# Antibody edits against a LuxR-family regulatory protein

A lone arginine stands out among the acidic and nonpolar residues of this site on a LuxR-family regulatory protein from Sphingomonadaceae. The binder is an antibody Fv. All structures here are modeled, and every effect on binding is a prediction drawn from them.

Target: MDDPSHDPINQLTPRELETLRAIALGLSAKEVAKLLNIAPRTVERHIDHIRLKTRTRNRSHMVAFAIANGLV

Starting design: VH: QVQLQQPGSELVRPGASVKLSCKASGYTLTRSFIHWVKQRPGQGLEWIGNIIAHFGETNYNEKFKRKATLTVDTSSNTAYMELSSLTSEDSAVYFCTVNGLGYWGQGTSVTVSS VL: DVVMTQTPLSLPVSLGDQASISCRSSQSLLYGGVPAVLHWYLQKPGQSPKLLIYKVSNRASGVPDRFSGSGSGTDFTLKISRVEAEDLGVYFCSQLFRKTATFGGGTKLEIK

Backbone model:
């Protein structure tokens, strides 16, 4: 049963939330890595976790999710 | 379970300010949008604005930009709305709501009376 | 800004009737297969809105199955298959899209 208290955005870690917002604003994974001062591999792991938590399948879907849920 | 605790009522004088609180339990406010909503007696719901503390971002309905100021105290997990220069038009119930408008506080009834 | 137009304003019914309430948005809420953040509430006098349906068609916990939501894009509907006395009150829709939210004007469900 889906319950509003199970809010995918609230389930994101601080770094995952920052990553999702940056991607939705149009940054590449490499640009996100530079912005957040972390390794590109770490950005990829954040993206994988974001997709699992938000049930999104690709970048376009992640951006749509961010827009629809008011993150950007 | 998620609870948003708001004081039941506030009685204030015209021209004064009031700061309304919304304390969350079972829900972390820091990384979420907290929305505030006005309802005058017998009337519909009017969105005031929202705040997400993690990004230092507030968004206001234009009608309320000069009326309301939204803040969050992350250490106490409490959201606040300050209403300034109160008039009788500000007498209403004010709700806080989170989780994409899914969970609502019980509201604070503000009465502006001389 | 997204405007939500809710109809009817007042819906008189007899107990046991089917009721149907509509919200229409001024622009599409459909984005890339992501469910619209469109909710339905019942508000009784002196109470906060109580969530009935979230994200168009999902019933909130404890909400009877006589309540259903449907729609997409700009047109959304709440249906009550058999109205009971406890269902009387004012119904609102809400939408959250991008960084703002708006509400329908409300529908008073009342005994004819």
């Amino acid at each position: 049963m889906d319950d509003p208290s199970h809010d995918p955005i609230n389930q994101l870690t601080p770094r995952e939330l920052e990553t999702l917002r940056a991607i939705a604003l149009g940054l590449s994974a490499k640009e996100v890595a530079k912005l957040l001062n972390i390794a590109p591999r770490t950005v990829e792991r954040h993206i994988d976790h974001i997709r699992l938590k938000t049930r999104t399948r690709n970048r376009s879907h992640m951006v749509a999710f961010a827009i629809a849920n008011g993150l950007v | 379970q998620v609870q948003l605790q708001q004081p039941g009522s506030e009685l204030v004088r015209p021209g004064a300010s009031v700061k309304l609180s919304c304390k969350a339990s079972g829900y972390t406010l820091t990384r979420s949008f907290i929305h505030w909503v006005k309802q005058r007696p017998g009337q519909g719901l009017e969105w005031i604005g929202n705040i997400i503390a993690h990004f230092g971002e507030t968004n206001y309905n234009e009608k309320f930009k000069r009326k309301a100021t939204l803040t969050v105290d992350t250490s106490s997990n409490t959201a606040y709305m300050e209403l300034s220069s109160l008039t009788s038009e500000d007498s209403a119930v004010y709700f806080c709501t989170v989780n994409g408008l899914g969970y609502w506080g019980q509201g604070t009834s503000v009465t502006v009376s001389s | 800004d997204v405007v939500m137009t809710q109809t009817p304003l007042s819906l008189p019914v007899s107990l046991g009737d089917q009721a149907s309430i509509s919200c229409r948005s001024s622009q599409s809420l459909l984005y890339g297969g992501v469910p619209a953040v469109l909710h339905w509430y019942l508000q009784k006098p002196g109470q906060s809105p109580k969530l009935l349906i979230y994200k168009v068609s999902n019933r909130a916990s404890g909400v009877p199955d006589r309540f259903s939501g449907s729609g997409s894009g700009t047109d959304f509907t709440l249906k009550i298959s058999r109205v009971e006395a406890e269902d009387l009150g004012v119904y609102f829709c809400s939408q959250l899209f991008r960084k703002t939210a708006t509400f329908g004007g409300g529908t008073k469900l009342e005994i004819k």

Numbering is sequential along each chain. Binder residues are marked heavy or light; all others belong to the target. Each mutant is built on and compared with the best design so far.

## Light Y to H at position 54

Light Y54, a framework residue, rests against P4. Predicted affinity stays about level, and the edit is set aside. Histidine makes no steady contact, suggesting that this packing contributes little at this stage.

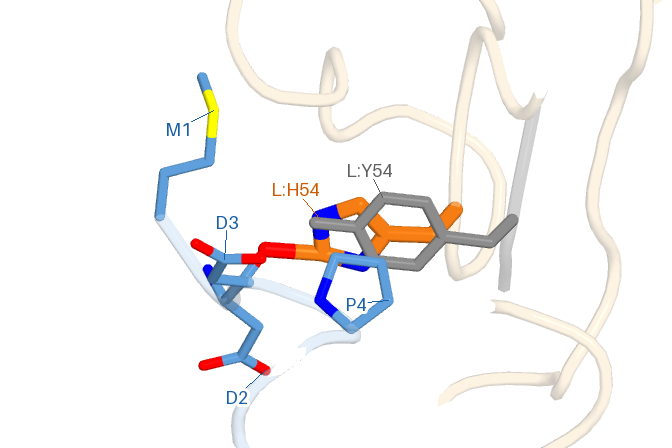
Light Y to H at position 54 (old side chain gray, new orange), with target M1, D2, D3 and P4 in blue. Dashes in these pictures mark polar contacts in a single prediction; the text goes by what most predictions agree on, which may be fewer bonds.

## Heavy R to K at position 31, G to N at 100, Y to W at 103

Heavy R31 hydrogen-bonds to the L12 backbone and touches P14 and L17. Heavy G100 has no steady partner, and heavy Y103 hydrogen-bonds to D3.

Computed binding goes up, and all three edits carry forward. Lysine keeps the arginine's contacts and adds a bond to the N10 backbone. Asparagine hydrogen-bonds to N69, while tryptophan trades D3 for packing on P4 and S5 and a bond to the P4 backbone. Any of these could explain the gain.

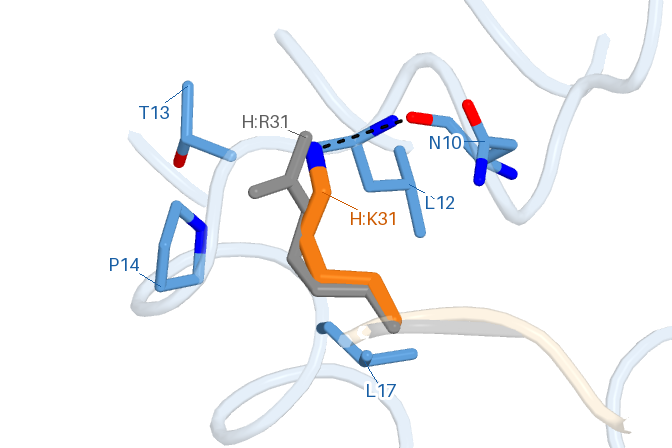
Heavy R to K at position 31, with target N10, L12, T13, P14 and L17.

## Heavy Y to S at position 27

Heavy Y27, in CDR-H1, lies against D7 and N10 and hydrogen-bonds to D7. This mutant is a poorer predicted binder. Serine keeps a hydroxyl but holds neither partner, probably for lack of reach.

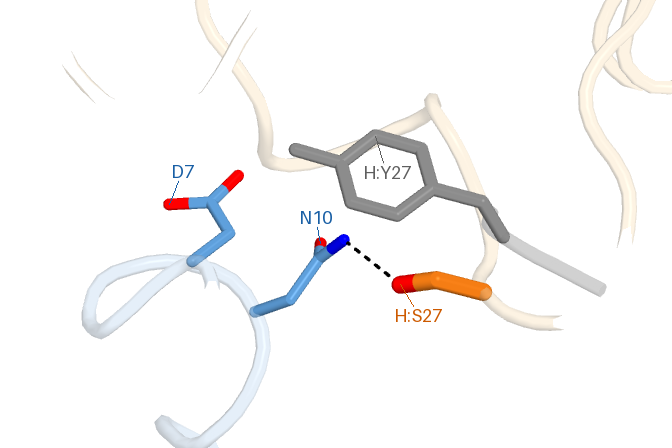
Heavy Y to S at position 27, with target D7 and N10.

## Light V to N at position 34

Light V34, in CDR-L1, sits on A64 and F65. The edit is predicted to weaken binding. Asparagine retains only F65, and its amide likely suits this nonpolar helix face less well.

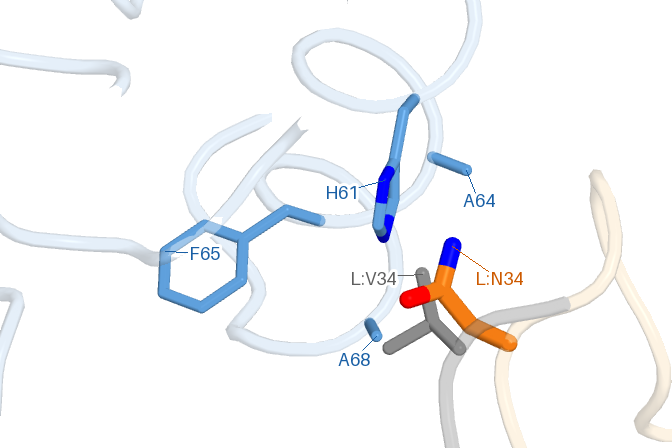
Light V to N at position 34, with target H61, A64, F65 and A68.

## Heavy T to I at position 28, F to R at 55; light V to D at 34

Heavy T28 bonds through its backbone to N10, heavy F55 covers L17, E18 and R21, and light V34 touches A64 and F65.

Predicted affinity decreases sharply, and no reliable pose emerges. Putting charges on two nonpolar contacts is a plausible cause, though the edits cannot be separated.

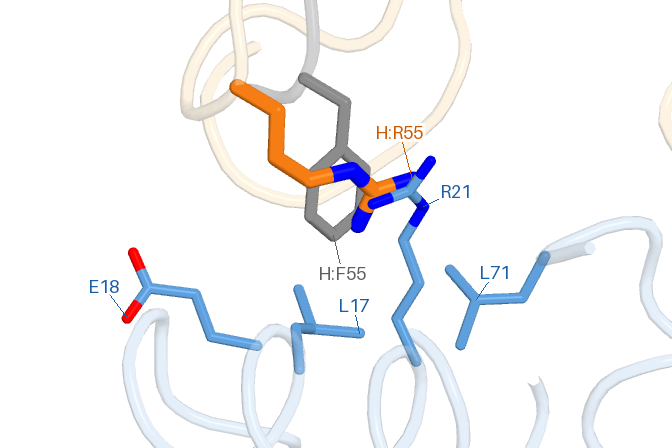
Heavy F to R at position 55, with target L17, E18, R21 and L71.

## Heavy H to F at position 54; light V to I at 37, R to K at 59

Heavy H54, in CDR-H2, contacts P14, L17 and E18 and hydrogen-bonds to E18. Light V37 grazes A68, and light R59 has no steady contact.

Together the edits are predicted to stabilize the complex, and they are kept. Phenylalanine preserves the packing without the hydrogen bond, isoleucine brushes A68 and N69, and lysine stays unengaged. Light F97 and R98 also gain contacts with A68. A nonpolar ring may suit P14 and L17 better, but no edit is tested alone.

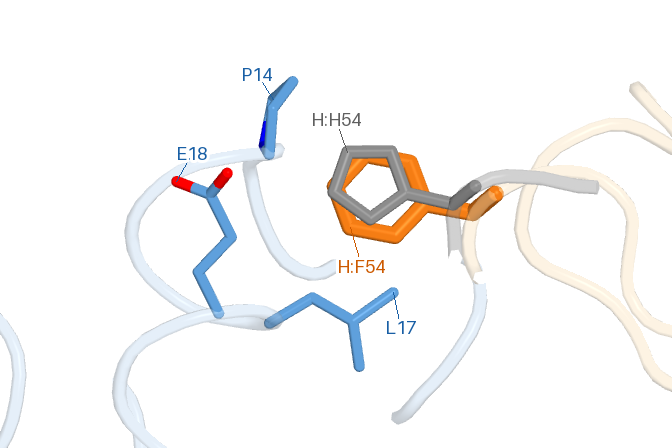
Heavy H to F at position 54, with target P14, L17 and E18.

## Heavy G to I at position 102

Heavy G102, in CDR-H3, makes no lasting contact. Predicted affinity increases, making this the best design so far. Isoleucine packs against P4 as light L51 leaves it, and light N58 reaches D2. The added nonpolar bulk probably helps seat the target's N-terminal segment.

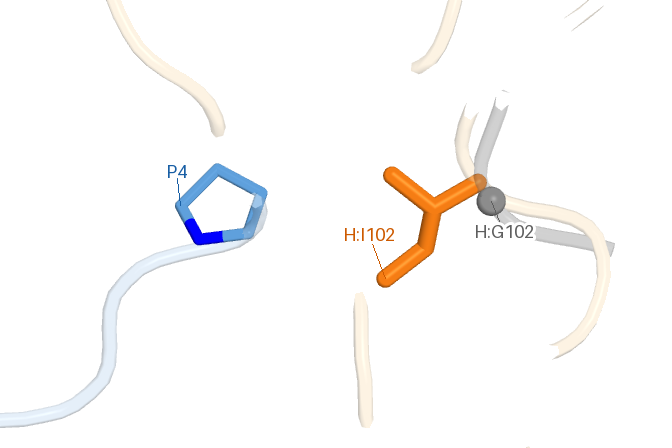
Heavy G to I at position 102, with target P4.

## Light Y to W at position 54

Light Y54 now lies along D2, D3 and P4, hydrogen-bonding to the backbone of both aspartates. Computed binding goes down. Tryptophan keeps the packing but loses the bonds. The tyrosine hydroxyl, seemingly dispensable when histidine was tried, appears to matter in this arrangement.

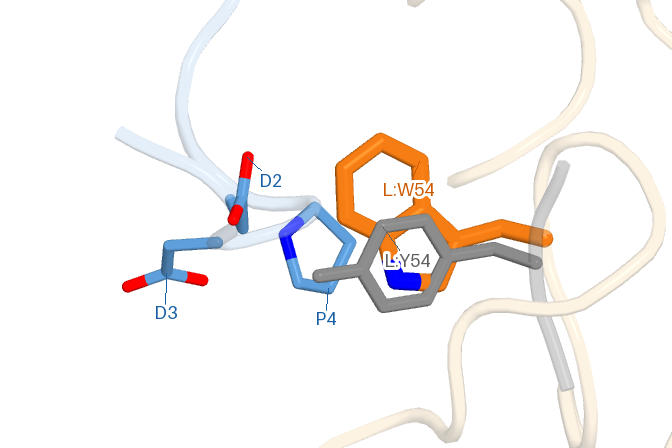
Light Y to W at position 54, with target D2, D3 and P4.

## Heavy S to G at position 32

Heavy S32 hydrogen-bonds to N10. The edit is predicted to destabilize the complex. Glycine only skims N10, so the missing hydroxyl is the likely cost, though light-chain contacts with D2, D3 and H61 also disappear.

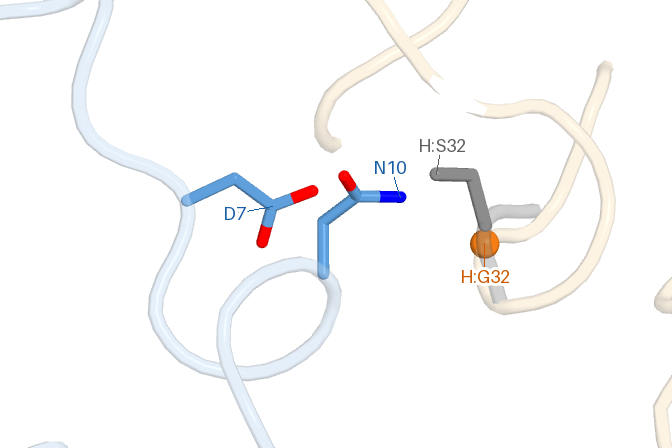
Heavy S to G at position 32, with target D7 and N10.

## Heavy F to S at position 33

Heavy F33 rests on G70. The mutant is a far poorer predicted binder. Serine finds no steady partner, and light-chain contacts with D2, H61 and A68 are lost. Glycine leaves its backbone exposed, and a broad ring against it may brace the wider interface.

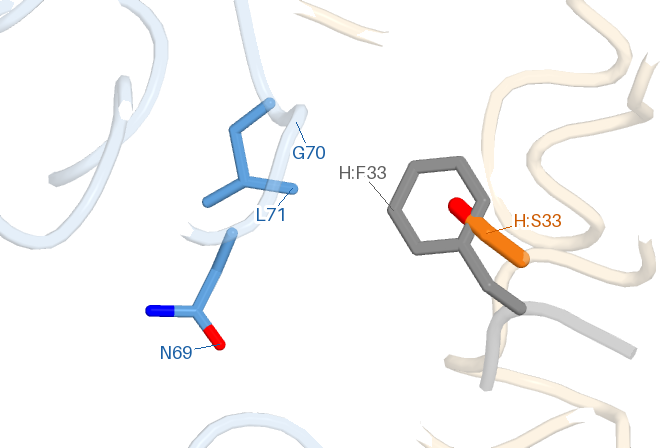
Heavy F to S at position 33, with target N69, G70 and L71.

## Heavy F to S at position 54; light G to I at 33, F to D at 97

Heavy F54 covers P14, L17 and E18, the light G33 backbone bonds to H61, and light F97 touches A68.

Computed binding goes down steeply, leaving no dependable pose. Losing either ring could be responsible, as could crowding where the glycine was.

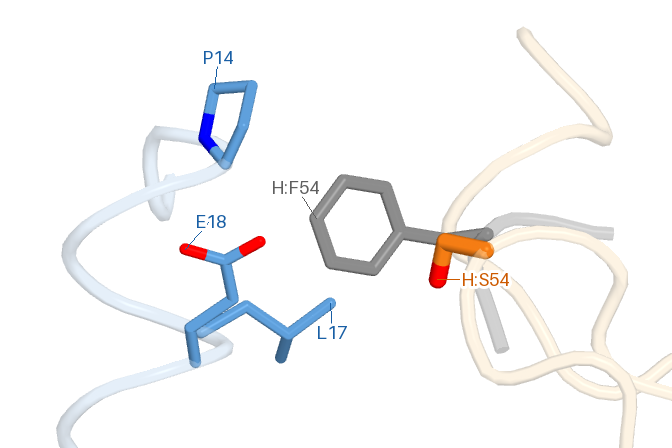
Heavy F to S at position 54, with target P14, L17 and E18.

## Heavy Y to W at position 27, N to G at 99; light Y to E at 31

Heavy Y27 bonds to D7 and touches N10. Heavy N99 bonds to the P4 backbone and touches D7, while light Y31 lies on A64 and I67.

This combination is predicted to weaken binding greatly. Tryptophan and glutamate keep the packing, but the D7 bond goes, glycine loses both partners, and heavy T28 and S32 lose their bonds to N10. The thinned hydrogen-bond network may be the cause, or the new charge on a nonpolar surface.

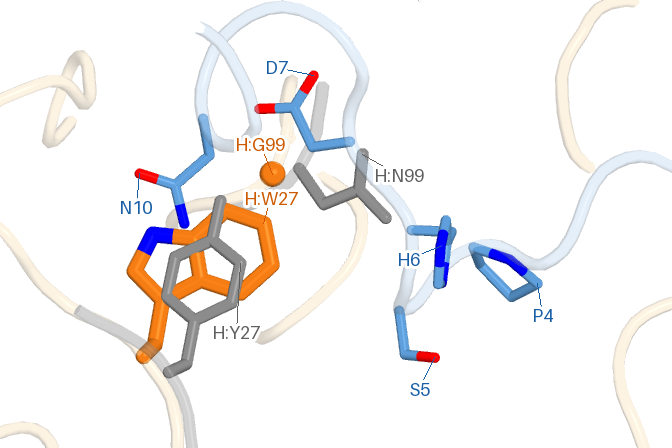
Heavy Y to W at position 27 and N to G at 99, with target P4, S5, H6, D7 and N10.

## Heavy F to E at position 55

Heavy F55 packs against L17 and R21. Predicted affinity decreases drastically, and the model cannot place the binder with confidence. Although glutamate might pair with R21, it gives up nonpolar cover of L17 and brings negative charge near E18. With the earlier arginine mutant, this suggests a need for a hydrophobic side chain.

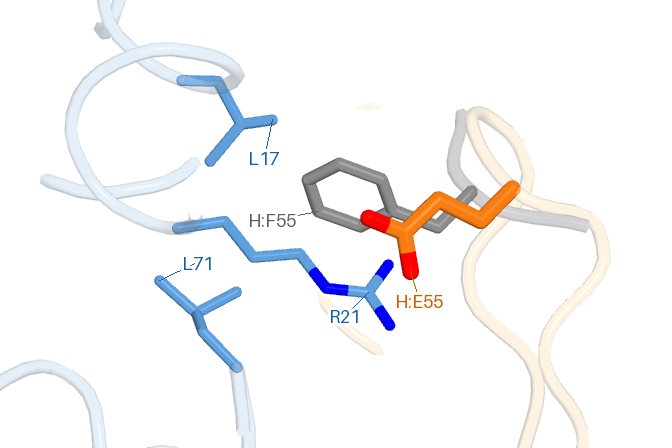
Heavy F to E at position 55, overlaid on the earlier design's pose, with target L17, R21 and L71.

## Heavy Y to H at position 27; light V to A at 34, R to Q at 98

Heavy Y27 holds D7 and N10, and light V34 touches A64, F65 and A68. Light R98, in CDR-L3, lies on I67 and makes backbone-to-backbone bonds with A68 and G70.

The result is a much poorer predicted binder without a trustworthy pose. Each side chain shrinks, so lost contact may accumulate, but the individual shares are unknown.

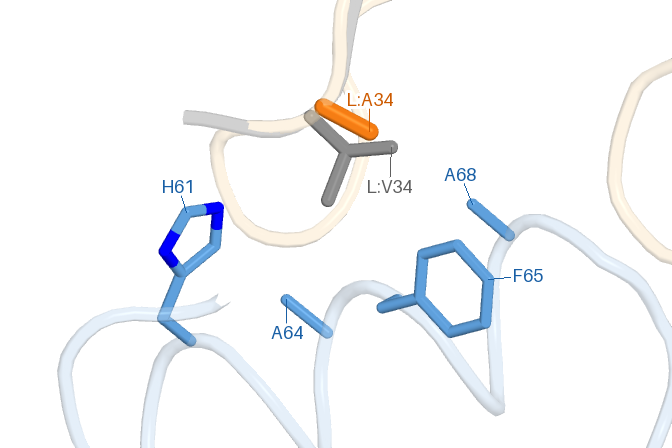
Light V to A at position 34, overlaid on the earlier design's pose, with target H61, A64, F65 and A68.

## Light R to L at position 98

Light R98 engages I67, A68 and G70. Computed binding goes down. Leucine retains only the G70 backbone bond, and light F97 loses A68. Arginine's long side chain may reach I67 while helping position the loop.

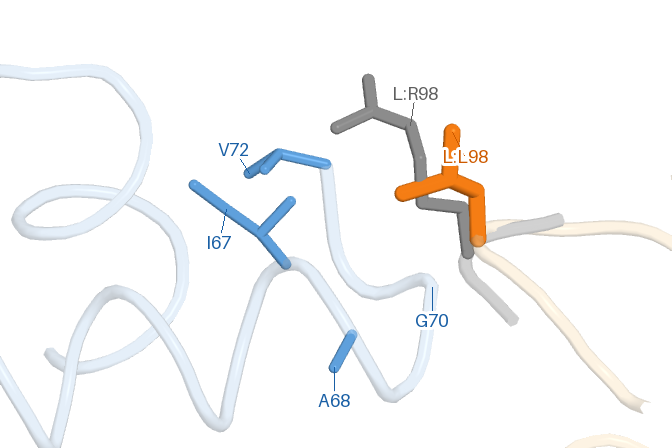
Light R to L at position 98, with target I67, A68, G70 and V72.

## The final design

The best design carries heavy K31, F54, N100, I102 and W103, with light I37 and K59. It is a far better predicted binder than the start, with a confidently modeled interface.

Final design: VH: QVQLQQPGSELVRPGASVKLSCKASGYTLTKSFIHWVKQRPGQGLEWIGNIIAFFGETNYNEKFKRKATLTVDTSSNTAYMELSSLTSEDSAVYFCTVNNLIWWGQGTSVTVSS VL: DVVMTQTPLSLPVSLGDQASISCRSSQSLLYGGVPAILHWYLQKPGQSPKLLIYKVSNKASGVPDRFSGSGSGTDFTLKISRVEAEDLGVYFCSQLFRKTATFGGGTKLEIK

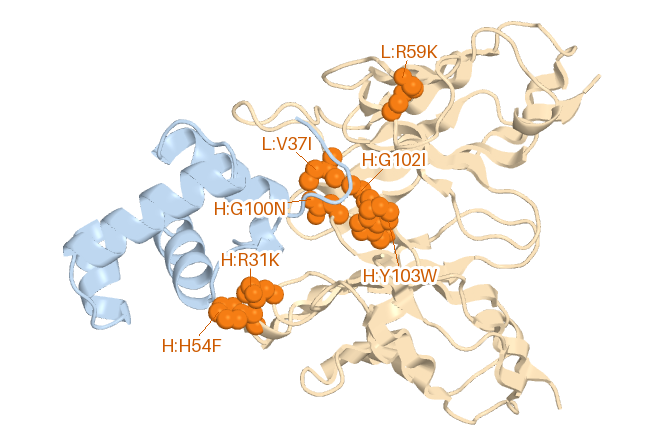
The final complex, with the target pale blue, the binder pale orange and side chains changed from the start as orange spheres.

## What this target wants

The predictions most strongly favor hydrophobic rings at heavy 33, against G70, and heavy 55, against L17 and R21. They also favor nonpolar bulk at heavy 102 for P4, valine at light 34 for A64, F65 and A68, and arginine at light 98 along I67. Heavy F54, N100 and W103 are supported only as parts of combinations.

The target's polar N-terminal stretch appears to need well-placed hydroxyls: light Y54 for the D2 and D3 backbone, heavy Y27 for D7 and heavy S32 for N10. The models argue against removing or shortening these, shrinking heavy F33, or putting polar or charged side chains at heavy 55 and light 34.